Mutating a nanobody against a peptidoglycan binding-like domain

The target, from a Micromonosporaceae peptidoglycan binding-like domain-containing protein: MVASGSVQLVGSGPASAATPTCVKSVTYQGALVPAASTNSVDCNMVRGNVSDGVARLQDTMNDCYPGTLRAVGVYPLIVDGNFGGNTQKALIEVQKVARTSADGVYGPNTRKAMLHVDPDYGDPCRRVS

The starting nanobody: QVQLQESGGGLVQPGGSLRLSCAASGSPFDINHAGWYRQTPGNQRELVATITASGRTKYADSLKGRFTISRENAENTVYLQMNSLKPEDTAIYYCKYNTEVGPARFAEYWGQGTQVTVSS

Backbone model:
Amino acid sequence: MVASGSVQLVGSGPASAATPTCVKSVTYQGALVPAASTNSVDCNMVRGNVSDGVARLQDTMNDCYPGTLRAVGVYPLIVDGNFGGNTQKALIEVQKVARTSADGVYGPNTRKAMLHVDPDYGDPCRRVS
Amino acid sequence: QVQLQESGGGLVQPGGSLRLSCAASGSPFDINHAGWYRQTPGNQRELVATITASGRTKYADSLKGRFTISRENAENTVYLQMNSLKPEDTAIYYCKYNTEVGPARFAEYWGQGTQVTVSS
């Protein structure tokens, strides 16, 4: 008898491992964070993506990592929502400073490692979980 | 070290206008965010307005439309234009700069404050 009647959809197989694309900005734990259309902050962005989520990432890197971006000649990023070469170059350097995998792909591990901007621009940039 | 000097405060009648200035000395290329805060006796400092290095702004909801923050990066100066002033705007106004001091590390610098008094 298969006990699969109690299907564990949470954490199941490769289908649940597919992380959606970040397409917008949300307030999450008091900071502005890229999110999927469902408002989930567990989402990815890669070179070639075009969205308000990419614009959120670009703005956040400008605001929270200006020295990092200047050091590699990409400051300020144009906040155009187009994940291009300059955005990828910037993200790689941010990932190095944040001490996470510097692969140029934004995902949940990068979200947790990097700083995010205060919605009021008043408080210092901060990490989220 | 960054030092901030506020100016432009003073006594004004209700309905009047003032323009506050906050000049920063030091390395202007490290200054990221700037803002204006105000404080009345017995209360905590409250946000008035903030501006990023790229010019994005935020305002306290109750002040939207009457106050305008701006910055002049070449002069290391941030301004607060205050129009249609009311007695309840009476406070000490402080400017604040956040400046990057290392990778992903920021320091806050506050001015000494400038008094704004709105009375008939």

The site combined a helical stretch of the target, including Asp59, Asp63, Cys64, Pro66 and Gly67, with a loop running from Asp120 to Pro124. The nanobody's CDR2 lay against target Asp59, Asp63 and Tyr121, while CDR1 and CDR3 hydrogen-bonded to the backbone of both helix and loop. Residues are numbered sequentially along each chain, not by an antibody scheme.

Every structure here, and every gain, loss or neutral effect, is a computational estimate rather than a measurement. Each mutant was made from the baseline, the best design up to that point, and compared with it.

1. His33Leu, in CDR1, scored far below the baseline. The histidine had rested against target Tyr121 and hydrogen-bonded to its backbone. Leucine, whose side chain cannot form such a bond, lay against target Gly122 instead. Binder Thr50, Thr52 and Arg56 also lost contacts with that loop, suggesting that the histidine helped position its neighbours.

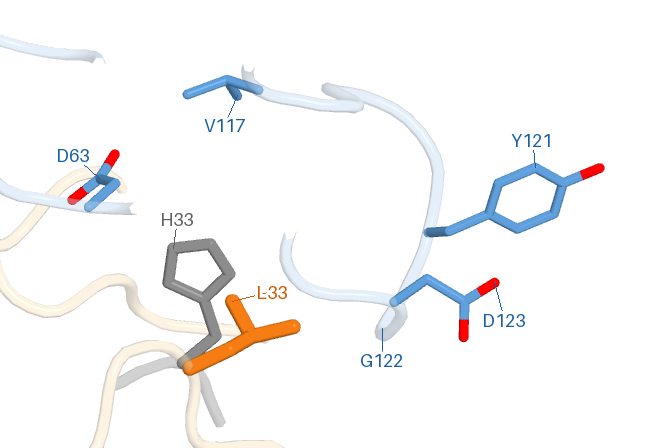
His33Leu, with the old side chain in gray, the new one in orange, and target residues including Tyr121 and Gly122 in blue. Throughout, dashed lines are the polar contacts of just the one model drawn; the description keeps to bonds found in a majority of the models.

2. Glu108Gln, in CDR3, left predicted affinity about the same. Glutamate had only grazed target Pro124, and the neutral amide settled against it more fully. Elsewhere, binder Ser54 gained a hydrogen bond to target Asp63, while binder Arg56 stopped packing against target Tyr121. The changes may have cancelled out, and Glu108 stayed.

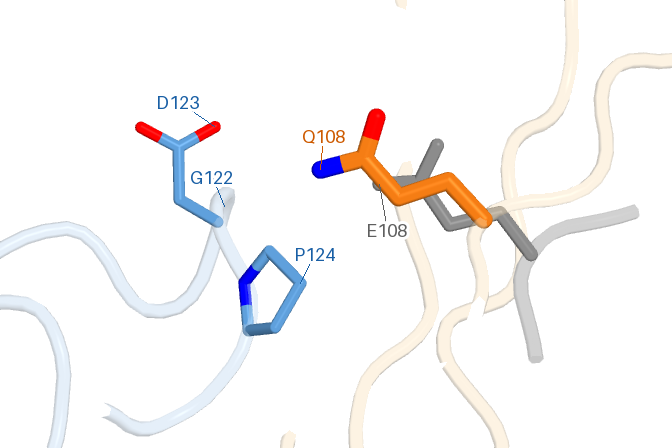
Glu108Gln beside target Gly122, Asp123 and Pro124.

3. With Phe29Leu, in CDR1, the modelled interaction got weaker. Phenylalanine had made no consistent contact with the target, and leucine merely brushed target Arg70. However, binder His33 lost its hydrogen bond and packing with target Tyr121. The aromatic ring may have supported the shape of CDR1 from within.

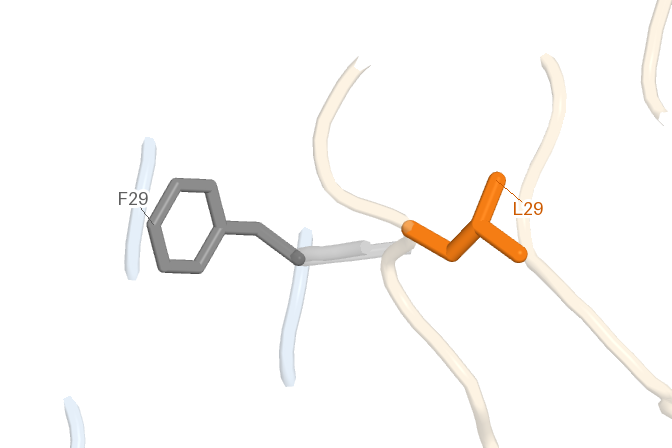
Phe29Leu, with the old binder superimposed on the new pose and no target residue near enough to draw.

4. Glu100Phe, in CDR3, gave a much poorer predicted binder. Glutamate had lain against target Pro66 and hydrogen-bonded to the backbone of Gly67. A phenyl ring cannot replace that bond and may have been too bulky, but the mutant could not be placed reliably, so its contacts are unknown.

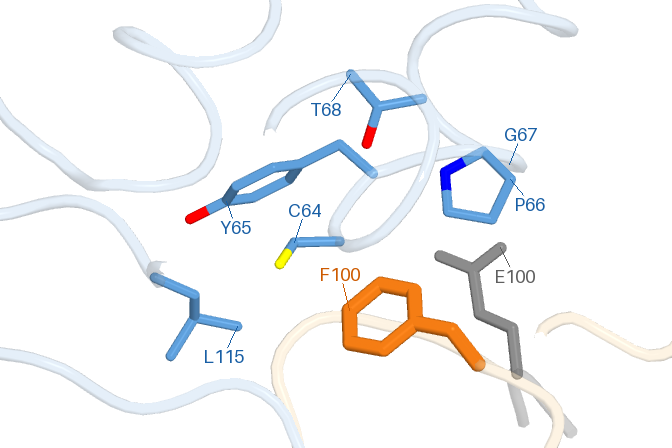
Glu100Phe superimposed on the earlier design's pose, near target Tyr65, Pro66, Gly67 and Thr68.

5. Ala104Leu, in CDR3, decreased predicted affinity. Alanine had just reached target Tyr65, Val97 and Leu115, and leucine packed against this hydrophobic patch more fully. That would ordinarily look favorable, and the contacts do not explain the loss.

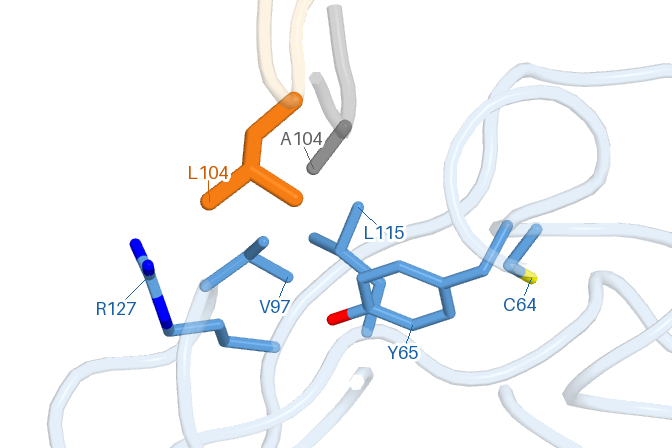
Ala104Leu with target Tyr65, Val97 and Leu115.

6. Asn98Trp, in CDR3, scored below the baseline. Asparagine's hydrogen bond to the backbone of target Gly122 gave way to tryptophan packing against Pro124. Binder His33 also left target Tyr121 for Pro124 and Cys125, so the large indole probably disturbed the fit against this loop.

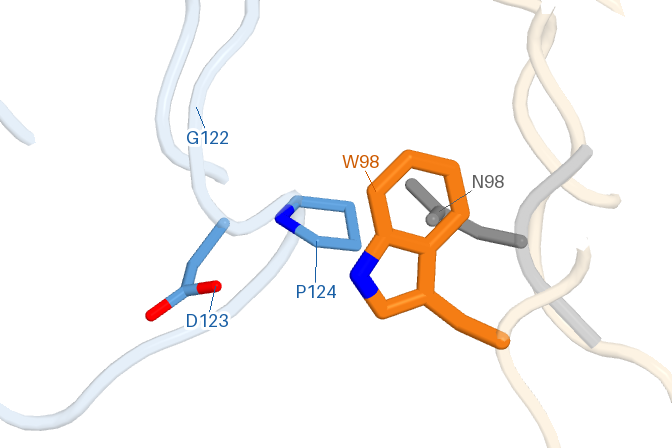
Asn98Trp next to target Gly122, Asp123 and Pro124.

7. For Thr52Asp, in CDR2, predicted affinity was far lower. Threonine had sat against target Asp63 and Tyr121. No dependable pose emerged for the mutant, but repulsion between the new carboxylate and target Asp63 is a plausible cause, along with the loss of threonine's close fit.

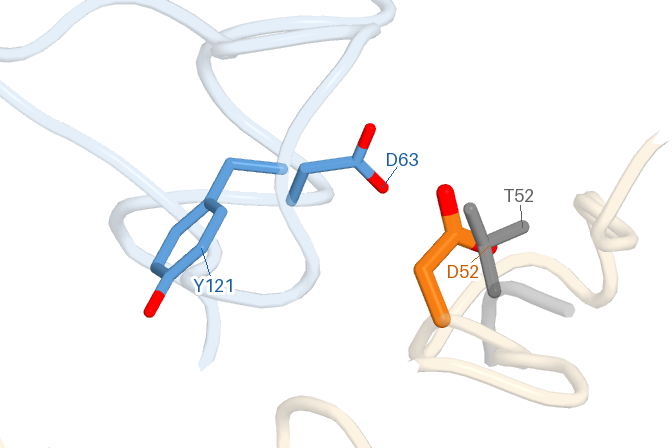
Thr52Asp with target Asp63 and Tyr121.

8. Lys58Tyr, in CDR2, weakened the modelled interaction. The flexible lysine had lain along target Tyr121, whereas tyrosine made only glancing contact with Pro119. Binder His33 and Thr50 lost their hydrogen bonds to the target loop's backbone. A rigid, uncharged ring apparently suited this acidic loop less well.

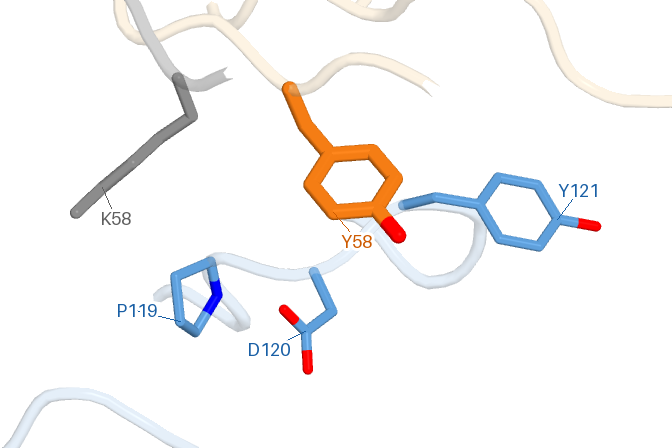
Lys58Tyr near target Pro119, Asp120 and Tyr121.

9. Ala104Val made a poorer predicted binder. Valine turned alanine's light contacts into packing against target Tyr65 and Ala98, but binder Asn32 and His33 lost their hydrogen bonds to the backbone of target Asp63 and Tyr121, respectively. Taken with the leucine mutant, this suggests that extra hydrophobic bulk was unwelcome at this CDR3 position.

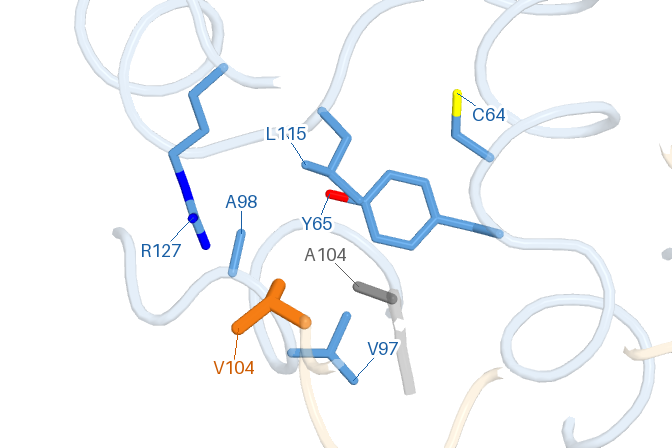
Ala104Val with target Tyr65, Val97, Ala98 and Leu115.

10. Thr52Tyr sharply decreased predicted affinity. A large ring replaced the compact threonine beside target Asp63 and Tyr121, and the resulting pose was too uncertain to interpret. Since aspartate had also fared badly, the position seemed to need a side chain both small and uncharged.

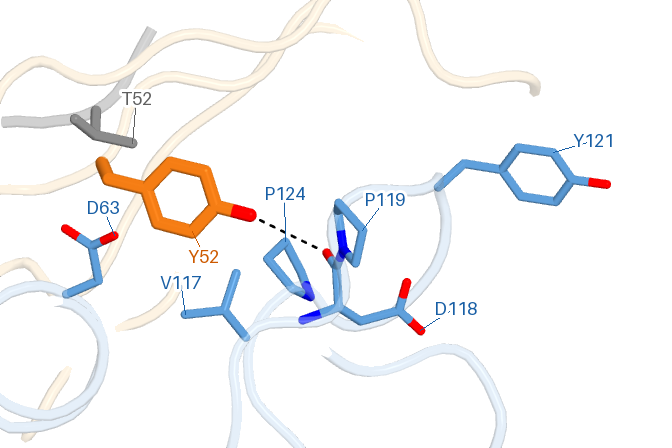
Thr52Tyr among target residues including Asp63, Pro119 and Tyr121.

11. Phe106Tyr, in CDR3, lowered predicted affinity. The ring stayed against target Cys64, added a hydrogen bond to its backbone and reached Leu115. Meanwhile, binder His33 lost its hold on target Tyr121, and binder Thr50 its bond to target Asp120. Accommodating the hydroxyl may have cost more at the loop than it gained locally.

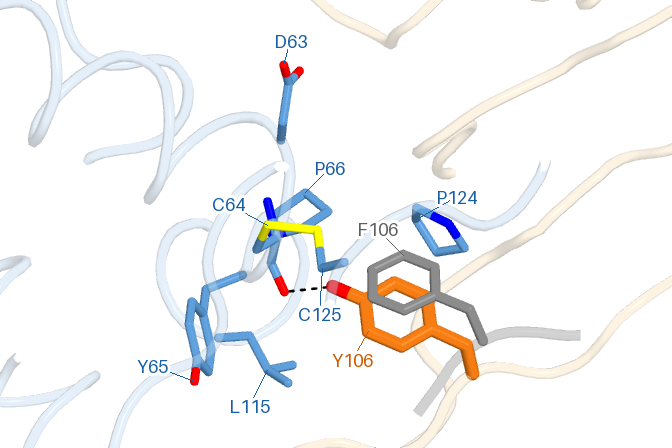
Phe106Tyr with target Cys64, Tyr65, Leu115 and Pro124.

12. Ala53Leu, in CDR2, scored about level with the baseline. Alanine had scarcely reached target Tyr75, while leucine rested against both Tyr75 and Pro66. There was evidently room for a larger side chain, but filling it brought no clear benefit, and the mutation was not kept.

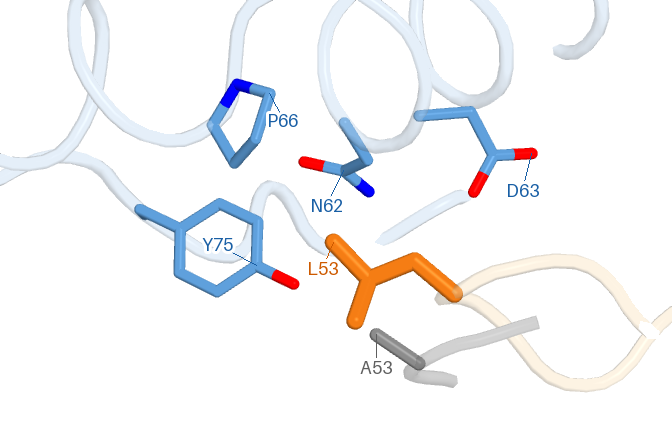
Ala53Leu beside target Pro66 and Tyr75.

13. Arg56Lys, in CDR2, increased predicted affinity and became the baseline. The binder's arginine had formed a salt bridge with target Asp59 and both packed against and hydrogen-bonded to Tyr121, but it lay close to the target's own Arg56. Lysine bridged target Asp59 and Asp63 and still lay along Tyr121, so better charge pairing with less repulsion probably explains the gain. Binder His33 shifted its packing from target Tyr121 to Asp123 and Pro124 and bonded to the Asp123 backbone. Binder Asn32 and Thr50 gave up their bonds to target Asp63 and Asp120, respectively.

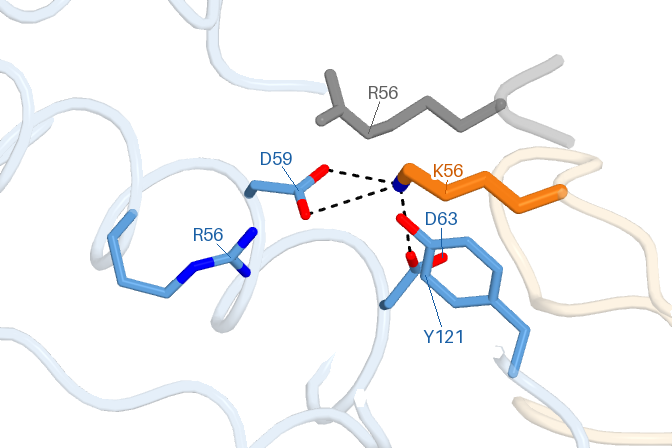
Binder Arg56Lys with target Arg56, Asp59, Asp63 and Tyr121.

14. With Asn32Thr, in CDR1, the modelled interaction got stronger, and the mutation was carried forward. In the new baseline, asparagine had hydrogen-bonded to the backbone of target Cys64 and touched Pro66. Threonine packed against both without that bond. Its short, branched side chain may simply have fitted this surface better.

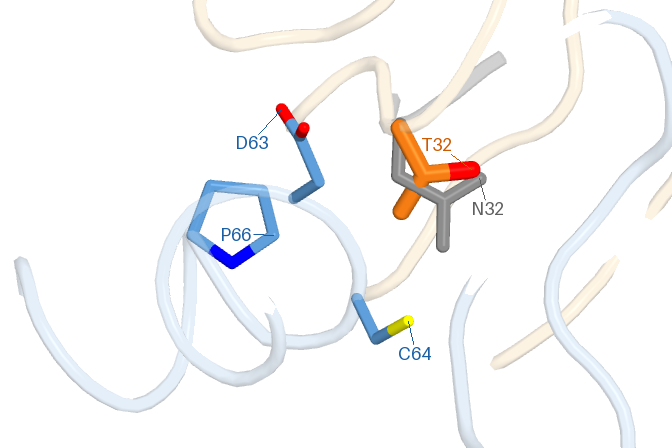
Asn32Thr with target Asp63, Cys64 and Pro66.

15. Thr32Ser scored below the baseline, so threonine stayed. Serine touched the same target residues, Cys64 and Pro66, and the contacts alone do not account for the difference. Threonine's extra methyl group may have given closer packing or a better-defined conformation.

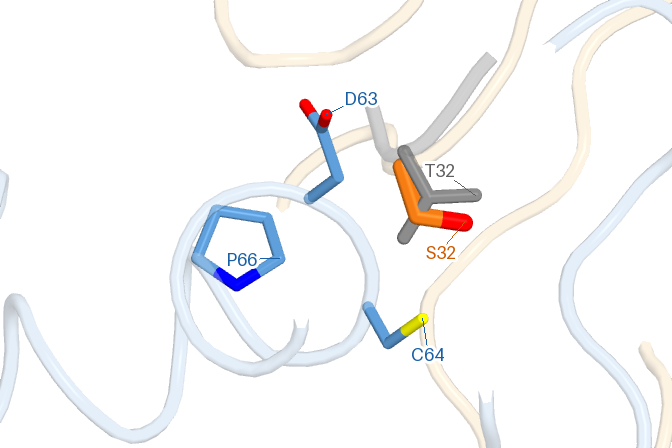
Thr32Ser with target Asp63, Cys64 and Pro66.

16. Ser54Thr, in CDR2, produced a better predicted binder and joined the baseline. Serine had hydrogen-bonded to target Asp63 through its backbone and side chain. Threonine preserved those bonds and added packing against target Asn62 and Asp63, probably because it supplies a methyl group while keeping the hydroxyl. Binder Lys58 also gained contact with target Tyr121, although the backbone of binder Ala53 lost a bond to target Tyr75.

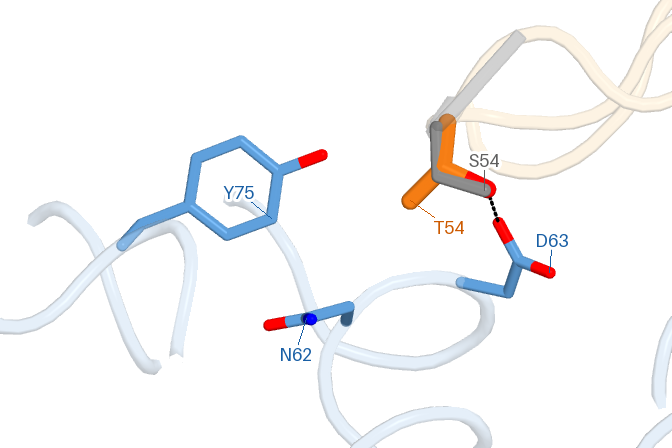
Ser54Thr beside target Asn62, Asp63 and Tyr75.

17. Lys58Arg made no appreciable difference to predicted affinity. Both side chains lay along target Asp120, Tyr121 and Gly122 and formed a salt bridge with Asp120. Either long, positive residue seemed to serve where tyrosine had not, and lysine was retained.

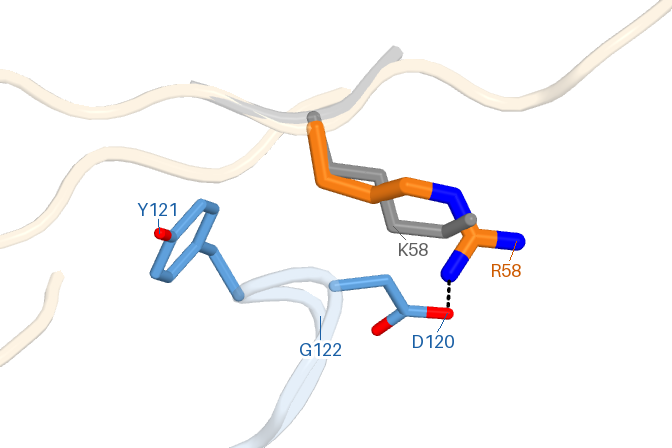
Lys58Arg with target Asp120, Tyr121 and Gly122.

18. Thr32His scored far below the baseline. Threonine had rested on target Pro66; histidine kept that contact, packed against Asp63 and bonded to its backbone, but the nanobody shifted. Despite some new contacts elsewhere, binder Asp30 came away from target Pro66 and Gly67, and binder His33 lost its bond to the target Tyr121 backbone. The ring was probably too large for the existing pose.

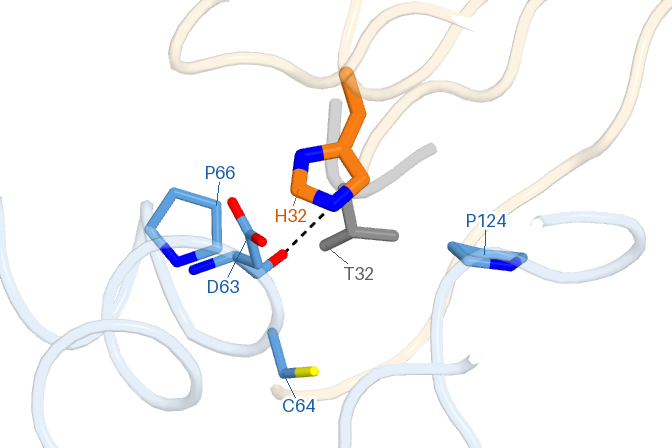
Thr32His with target Asp63, Cys64, Pro66 and Pro124.

The best design was Asn32Thr + Ser54Thr + Arg56Lys, which scored far above the starting nanobody and had a confidently predicted interface.

Its sequence: QVQLQESGGGLVQPGGSLRLSCAASGSPFDITHAGWYRQTPGNQRELVATITATGKTKYADSLKGRFTISRENAENTVYLQMNSLKPEDTAIYYCKYNTEVGPARFAEYWGQGTQVTVSS

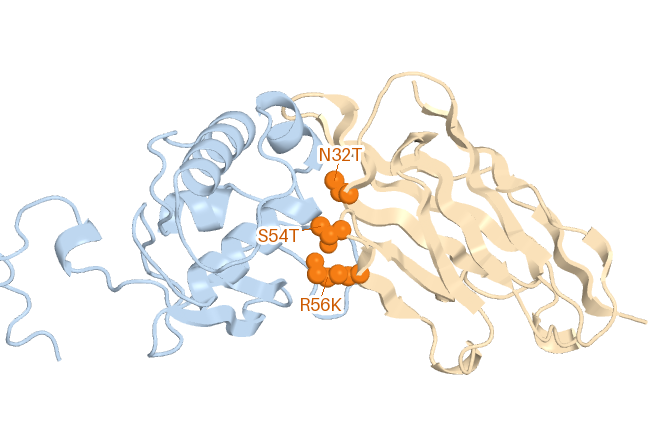
The whole final complex, with the target in pale blue, the binder in pale orange and the side chains of Asn32Thr + Ser54Thr + Arg56Lys as orange spheres.

Against the target's acidic helix, the predictions favored compact side chains and a well-placed positive charge. Binder Lys56 paired with target Asp59 and Asp63, while binder Thr52 and Thr54 offered Asp63 both hydrogen bonds and packing. At binder position 32, against target Pro66, threonine was preferred to asparagine, serine and histidine. Binder Glu100 supplied hydrogen bonds to target Gly67 and Thr68, and binder Asp30, never itself mutated, formed a salt bridge with target Arg70.

At the target's loop, the predictions favored a long, positive side chain at binder position 58, beside target Asp120, and histidine at position 33, bonded to the backbone of target Tyr121 and Asp123. Loss of that Tyr121 bond recurred among the poorer predicted binders, even when the mutation lay elsewhere.

The predictions argued most strongly against leucine at binder position 33, negative charge at 52, and bulky rings at 32, 52 or 100. They also favored keeping binder Phe29, Asn98, Ala104 and Phe106 over the replacements tried. Added hydrophobic bulk brought no gain, and the predicted improvements came from conservative changes in shape and charge placement.